Student: The target is biofilm protein TabA from Ruminobacter: MYCGNFNDLPEKEHDTPLVKYIREAVALNASGRVELKKGLVYANFDTSRTELTANRKFEYHKDFLDVHVILTGCETIGFTPKKFQENSGIKHTFDSEKDLGFIEEELPACYVTLHPGDFAIFLPEELHKPLCAVNEQPIEIKKIVLKVHKDFYAHCLSLSV

The starting binder is: MKLLSEEGLREVKRLIREAVEAAKAGDRERARELYKQALKIALREGVDPETFYDLFSAPVIARGNPKAAAVLKEIEREEVGREARAEVRAEQ

Modelled complex:
């Protein structure tokens, strides 16, 4: 998991492939799903309502990593420091057509709270619980969920040295 | 859309690292030759020039060294630009 702000990154990160796609998505100001690089990078432009954390589930992906970019409002995202292992005995579901799994039981969590301009990156199989309300106050937010294929990401230089 | 194989990616990363070191040392011709070899591997595996540029832009590969980044940016502009123009012409 990595957190940053797309207006306040070290100069060495400005031209990294992932940052370039984050900034491209933000500049598009689009709606719905937009493909940025065929089969490898796409952006979902979402207007969603946050919910009480108790009503949110951990999710994970196998083929794509997520970049959650906050445009308006604020969002708390739960995450775990350990990668999910399907043979762990943890109750879960997975939909291969959507590249989306859910954890069907409660797990210990860390939390990050994001404000406009902030983003968080979750690698494949990193558990994350998005759309958690800040201060238990559900609000409408606008966000981008950028999806990057794991093989494309493996070719990218990291955001850190 | 095609990406490098695991082995191709390993070799391209090695060549780019060596190109960066040559650029740091001021050896522009060696840096160019190493960069061209990396690009050639990618093209042979079916990776187009634009995708190669997206992944291995000069500012990213030479970060932390402005002189090397400037050298590699010139090489990048010349070599990737040539291949991108050749690809467009072949499609017409």

All structures and binding outcomes here are computed predictions, not measurements.

The first mutant is E21R/A58Y/P59A. In the binder, E21 in helix 1 and A58 in helix 3 make no lasting target contact, while P59 rests on target D15. Does this make the binder stickier?

Tutor: Yes, far stickier by prediction, so it becomes the running best. The pose shifts: Y58 meets target T16, P17 and C156, A59 meets target L159, and R21 stays off the interface. The tyrosine ring plausibly covers unused surface, though no single replacement can take the credit.

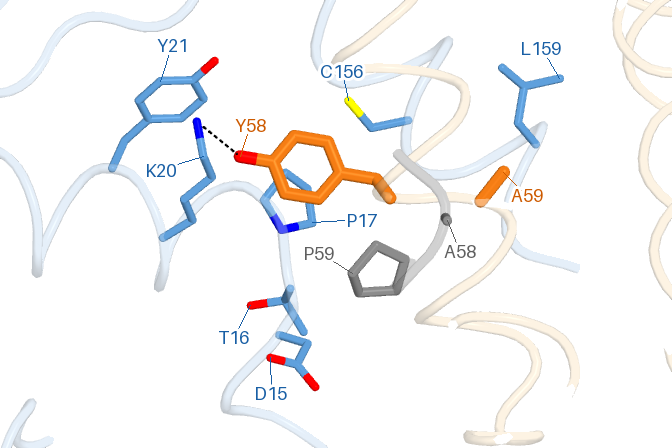
A58Y and P59A, with the old binder overlaid on the new pose, appear with old side chains gray, new ones orange and target residues, including T16, P17, C156 and L159, blue. Throughout, dashed lines are the polar contacts of just the one model drawn; a bond that most other predictions lack is treated as absent in the text.

Student: In helix 3, L55 touches target F152, H155, C156 and L159, Y58 has its new contacts, and A62 touches target S160. Could L55F/Y58L/A62F cost some grip?

Tutor: Yes, the predicted grip loosens greatly. F55 keeps the same partners and F62 adds target T16 and P17, but L58 loses T16. Moving the aromatic bulk around may spoil the fit.

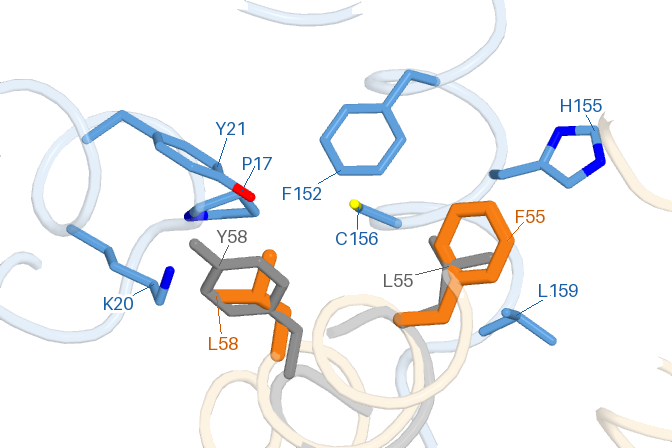
Y58L and L55F are shown with target P17, F152, H155 and C156.

Student: L9 in helix 1 lies against target H155, S158 and L159. Is L9I predicted to be the better binder?

Tutor: No, predicted worse. I9 keeps only H155, perhaps because branching nearer the backbone shortens its reach.

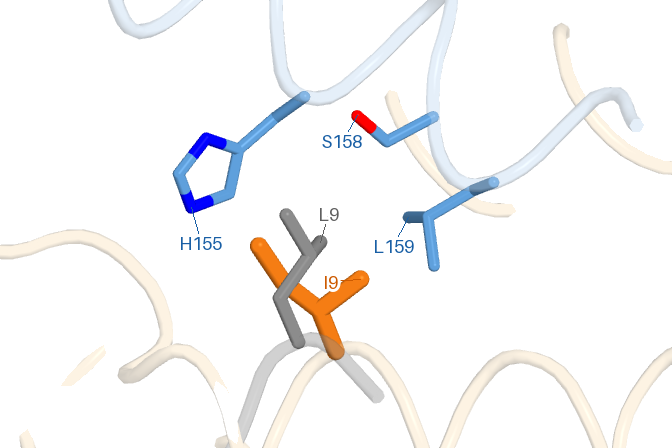
L9I is shown beside target H155, S158 and L159.

Student: A19 in helix 1 is off the interface, and E50 in helix 3 grazes target K37. Does A19F/E50D make the binder stickier?

Tutor: Yes, it is predicted stickier and becomes the running best. D50 forms a salt bridge with K37, F19 has no lasting target contact, and binder V12 now reaches target L159. Either charge pairing or altered packing within the binder could be responsible.

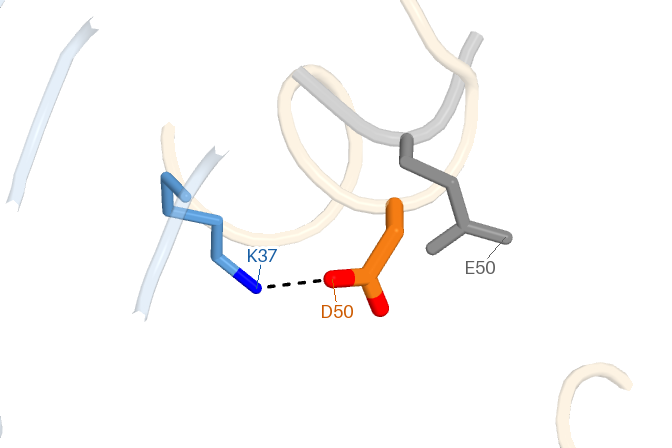
E50D is shown with target K37.

Student: M1, in the binder's opening loop, touches target G39, L40 and H149. Could M1I cost some grip?

Tutor: No, the modelled grip stays about as before, and M1 is kept. I1 trades target H149 for K38, suggesting that this end has some freedom.

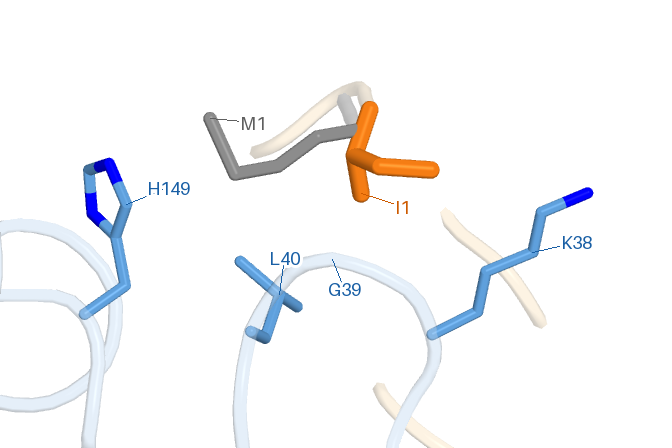
M1I appears among target K38, G39, L40 and H149.

Student: Binder L55 now sits against target F152, H155 and C156. Is L55M predicted to bind better?

Tutor: Yes, predicted better, making it the running best. M55 has the same partners, so those contacts alone don't explain the gain. Its flexible, unbranched chain may fit them more comfortably, and nearby Y58 also picks up target S160.

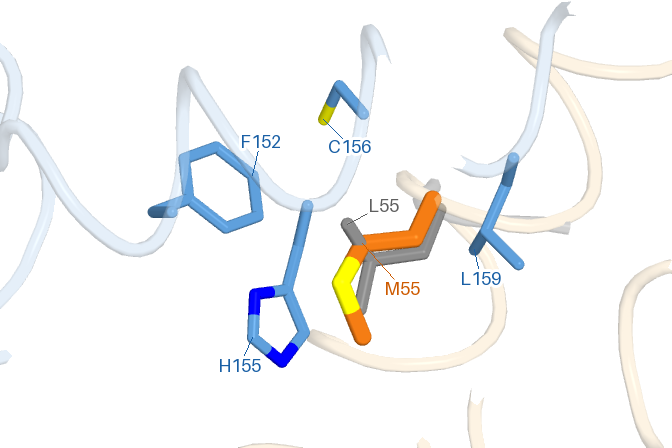
L55M is shown with target F152, H155, C156 and L159.

Student: D54 in helix 3 touches target K20, hydrogen-bonds to target Y21 and forms a salt bridge with target K37. Does D54V make the binder stickier?

Tutor: No, far less sticky in the prediction. V54 touches only target P17. Valine offers neither charge nor a side-chain hydrogen bond, and a new bridge from binder D48 to K37 apparently cannot compensate.

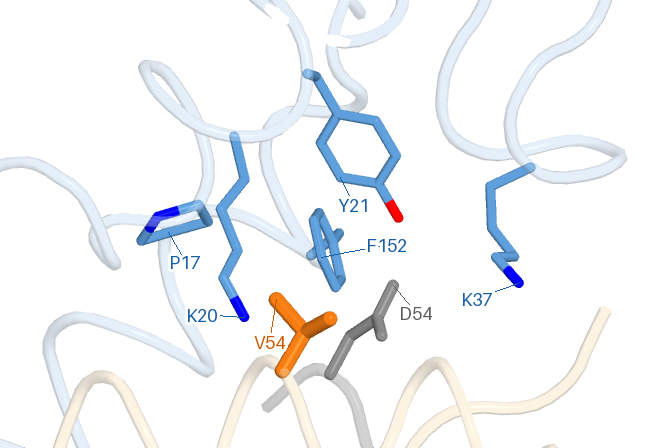
D54V appears with target P17, K20, Y21 and K37.

Student: T51 in helix 3 nestles against target L40 and F152. Could T51Y weaken the grip?

Tutor: Yes, the computed grip loosens sharply. Y51 keeps L40, touches target K37 and hydrogen-bonds to the target backbone at K38, but leaves F152. The ring is probably too large for threonine's niche.

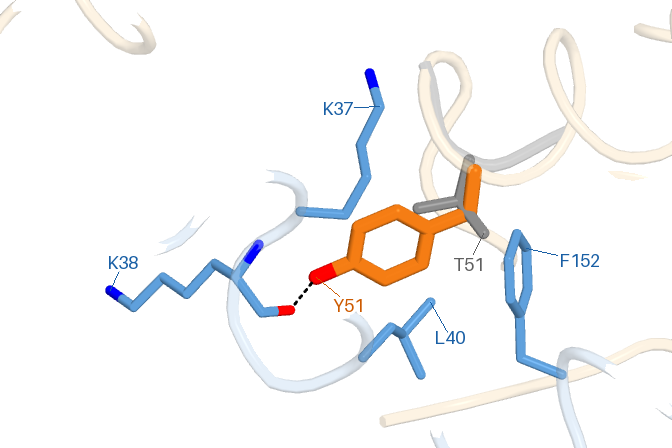
T51Y is shown with target K37, K38, L40 and F152.

Student: Along helix 3, D50 now only brushes target K37, and I61 touches target E13. R63 contacts target S160 and hydrogen-bonds to the target backbone at L159 and V161. Is D50E/I61L/R63L predicted to be better?

Tutor: No, predicted worse. E50, L61 and L63 merely graze target K37, H14 and S160, respectively. Losing arginine's hydrogen bonds is a likely cause, though the other replacements may contribute.

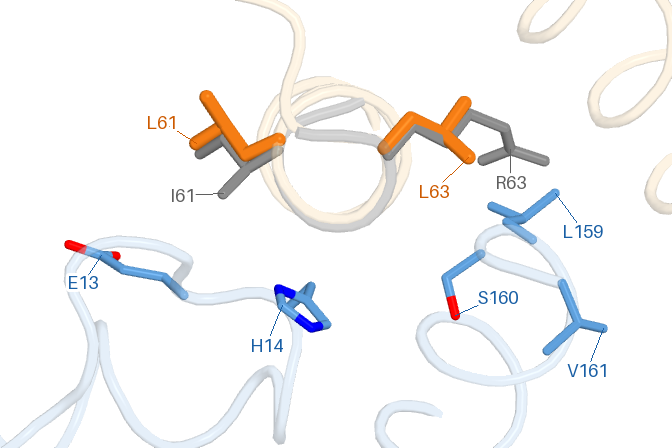
R63L and I61L appear with target E13, H14, L159, S160 and V161.

Student: K13 in helix 1 hydrogen-bonds to the backbone of target S158 and leans on target L159, while binder G64, in a loop, has no lasting contact. Does K13M/G64A make it stickier?

Tutor: No, it is expected to be much less sticky. M13 only skims those two residues and cannot donate lysine's hydrogen bond. A64 stays off the target but might strain the loop.

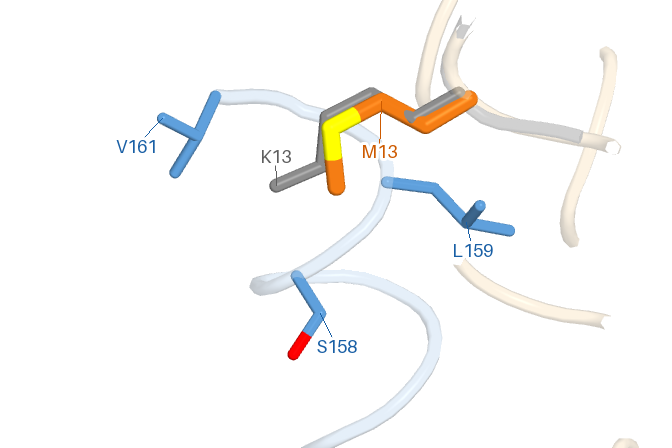
K13M is shown beside target S158, L159 and V161.

Student: Binder D54 holds target K20, Y21 and K37, M55 holds target F152, H155 and C156, and R63 holds the target's tail. Could D54E/M55F/R63Q cost some grip?

Tutor: Yes, the predicted grip is far looser. Yet E54 bridges both lysines and keeps the Y21 bond, and F55 adds target L159. Q63 bonds to the target backbone at S160 instead of L159 and V161. These contacts don't readily explain so large a drop, though crowding at 55 or losing arginine might.

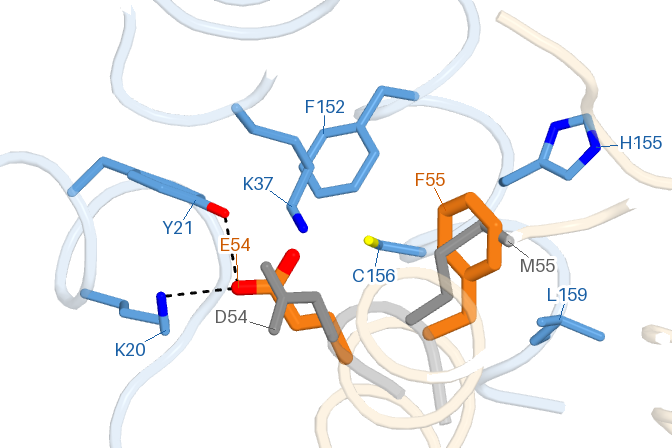
D54E and M55F appear with target K20, Y21, K37, F152 and H155.

Student: Binder L9 currently touches target H155 and L159. Is L9P predicted to be the better binder?

Tutor: No, predicted far worse. P9 makes only glancing contact with target H155, S158 and L159. Proline lacks leucine's reach and may also distort helix 1.

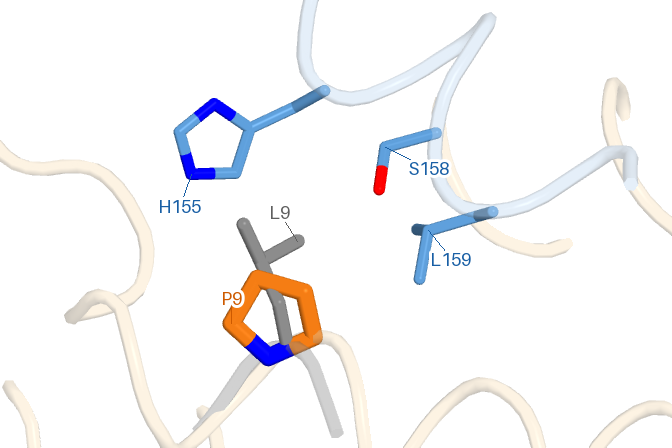
L9P is shown with target H155, S158 and L159.

Student: L3, in the opening loop, rests on target D151, F152 and H155. Does L3F make the binder stickier?

Tutor: No, far less sticky as modelled. F3 keeps those partners and adds target H149, but binder M1 loses target K38 and D54 loses target K20. The larger ring may nudge the binder out of place.

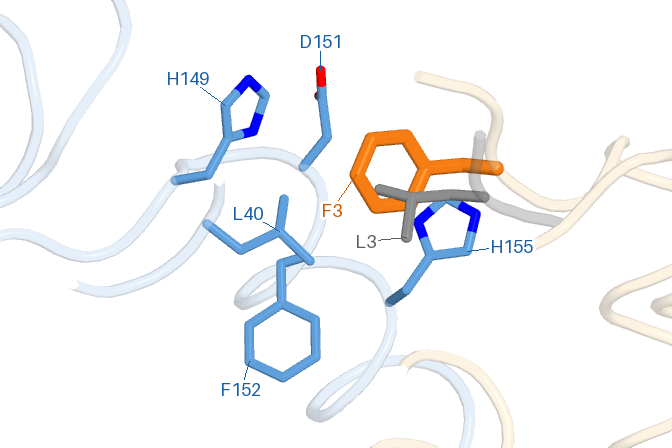
L3F appears with target H149, D151, F152 and H155.

Student: In helix 1, K13 bonds to target S158, and both it and I16 touch target L159. M55 sits on target F152, H155 and C156. Could K13G/I16L/M55I loosen the grip?

Tutor: Yes, the computed grip loosens greatly. I55 keeps the same partners, but G13 and L16 hardly reach L159, and the S158 bond disappears. Helix 1 probably holds the target's tail less well, and glycine may destabilize the helix.

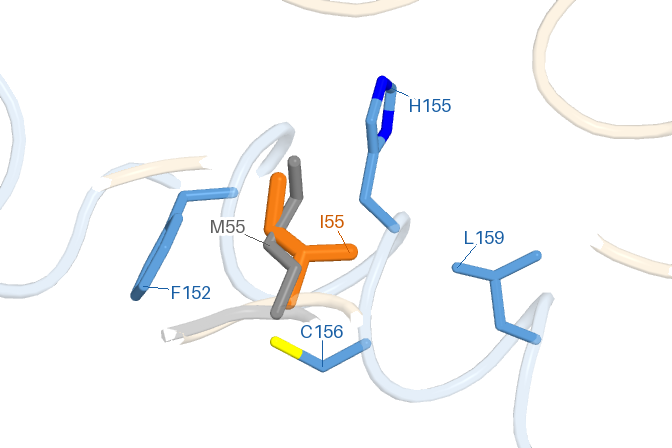
M55I is shown with target F152, H155, C156 and L159.

Student: Binder L9 lies on target H155 and L159, while A62 just brushes target H14 and S160. Is L9A/A62M predicted to bind better?

Tutor: No, predicted much worse. M62 settles against S160, but A9 loses H155 and scarcely meets L159. That fits a need for leucine's shape at 9, although this pair doesn't isolate it.

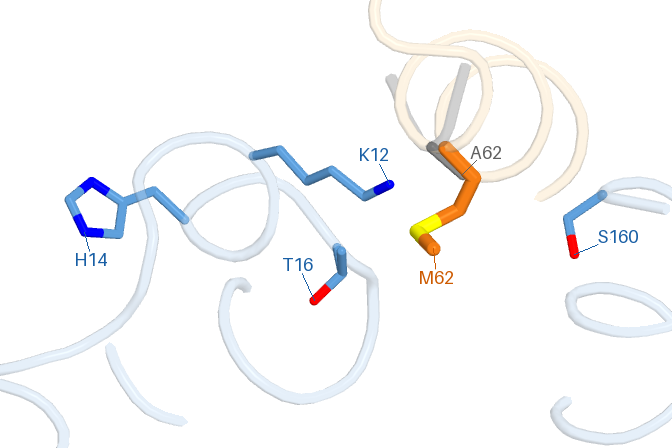
A62M appears with target K12, H14, T16 and S160.

Student: Binder L4, in the opening loop, touches target H155 and hydrogen-bonds to it through its own backbone. I61 touches target E13. Does L4V/I61E make it stickier?

Tutor: No, less sticky by prediction. V4 preserves both interactions, whereas E61 has no lasting contact. Repulsion between that glutamate and target E13 is a plausible reason.

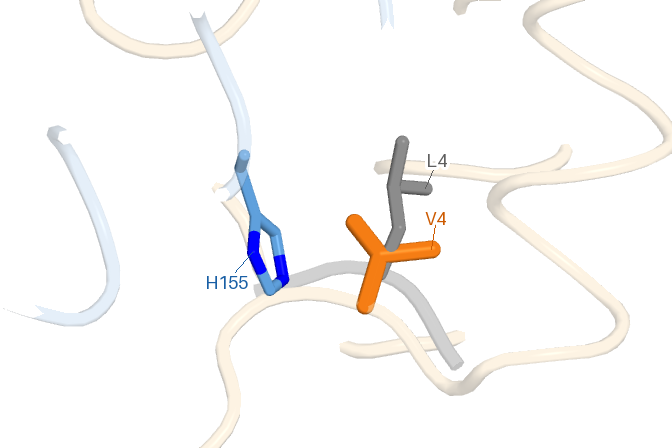
L4V is shown beside target H155.

Student: Binder L3 touches target D151, F152 and H155, I16 touches target L159, and I61 touches target E13. Could L3S/I16Y/I61H cost some grip?

Tutor: Yes, the predicted grip loosens severely. No reliable bound arrangement emerges, so the new contacts are unknown. Replacing three aliphatic side chains together may remove too much well-fitted hydrophobic surface.

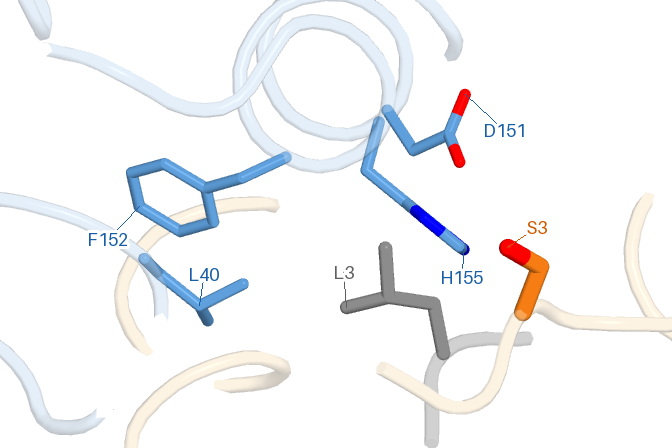
L3S appears with target L40, D151, F152 and H155.

Student: Which design is best overall?

Tutor: The one carrying A19F/E21R/E50D/L55M/A58Y/P59A, which is predicted to bind far better than the start and has a confidently modelled interface. Its sequence is: MKLLSEEGLREVKRLIREFVRAAKAGDRERARELYKQALKIALREGVDPDTFYDMFSYAVIARGNPKAAAVLKEIEREEVGREARAEVRAEQ

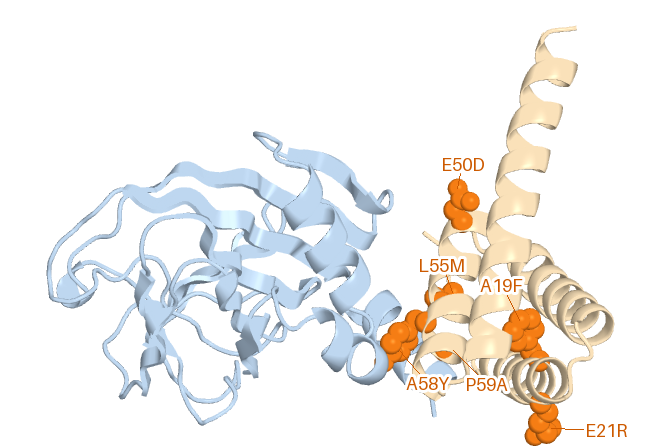
The whole final complex shows the target in pale blue, the binder in pale orange and side chains that differ from the start as orange spheres.

Student: What does this target want from a binder?

Tutor: The predictions favor well-fitted, largely hydrophobic cover over target F152, H155, C156 and L159. The binder supplies it through leucines at 3 and 9, V12, I16, a compact T51, a flexible M55 and a small A59. Y58 extends that cover to target T16 and P17, although its contribution is never isolated.

They also favor polar anchors around that patch: aspartate at 54 for target Y21 and K37, and probably long hydrogen-bond donors, K13 and R63, for the backbone of the target's tail.

They argue against aromatic bulk at binder positions 3 and 51, shorter reach at 9 and a nonpolar residue at 54. Less certainly, they disfavor phenylalanine at 55 and an acid at 61. Extra contacts alone don't ensure better predicted binding, and shape appears to matter more.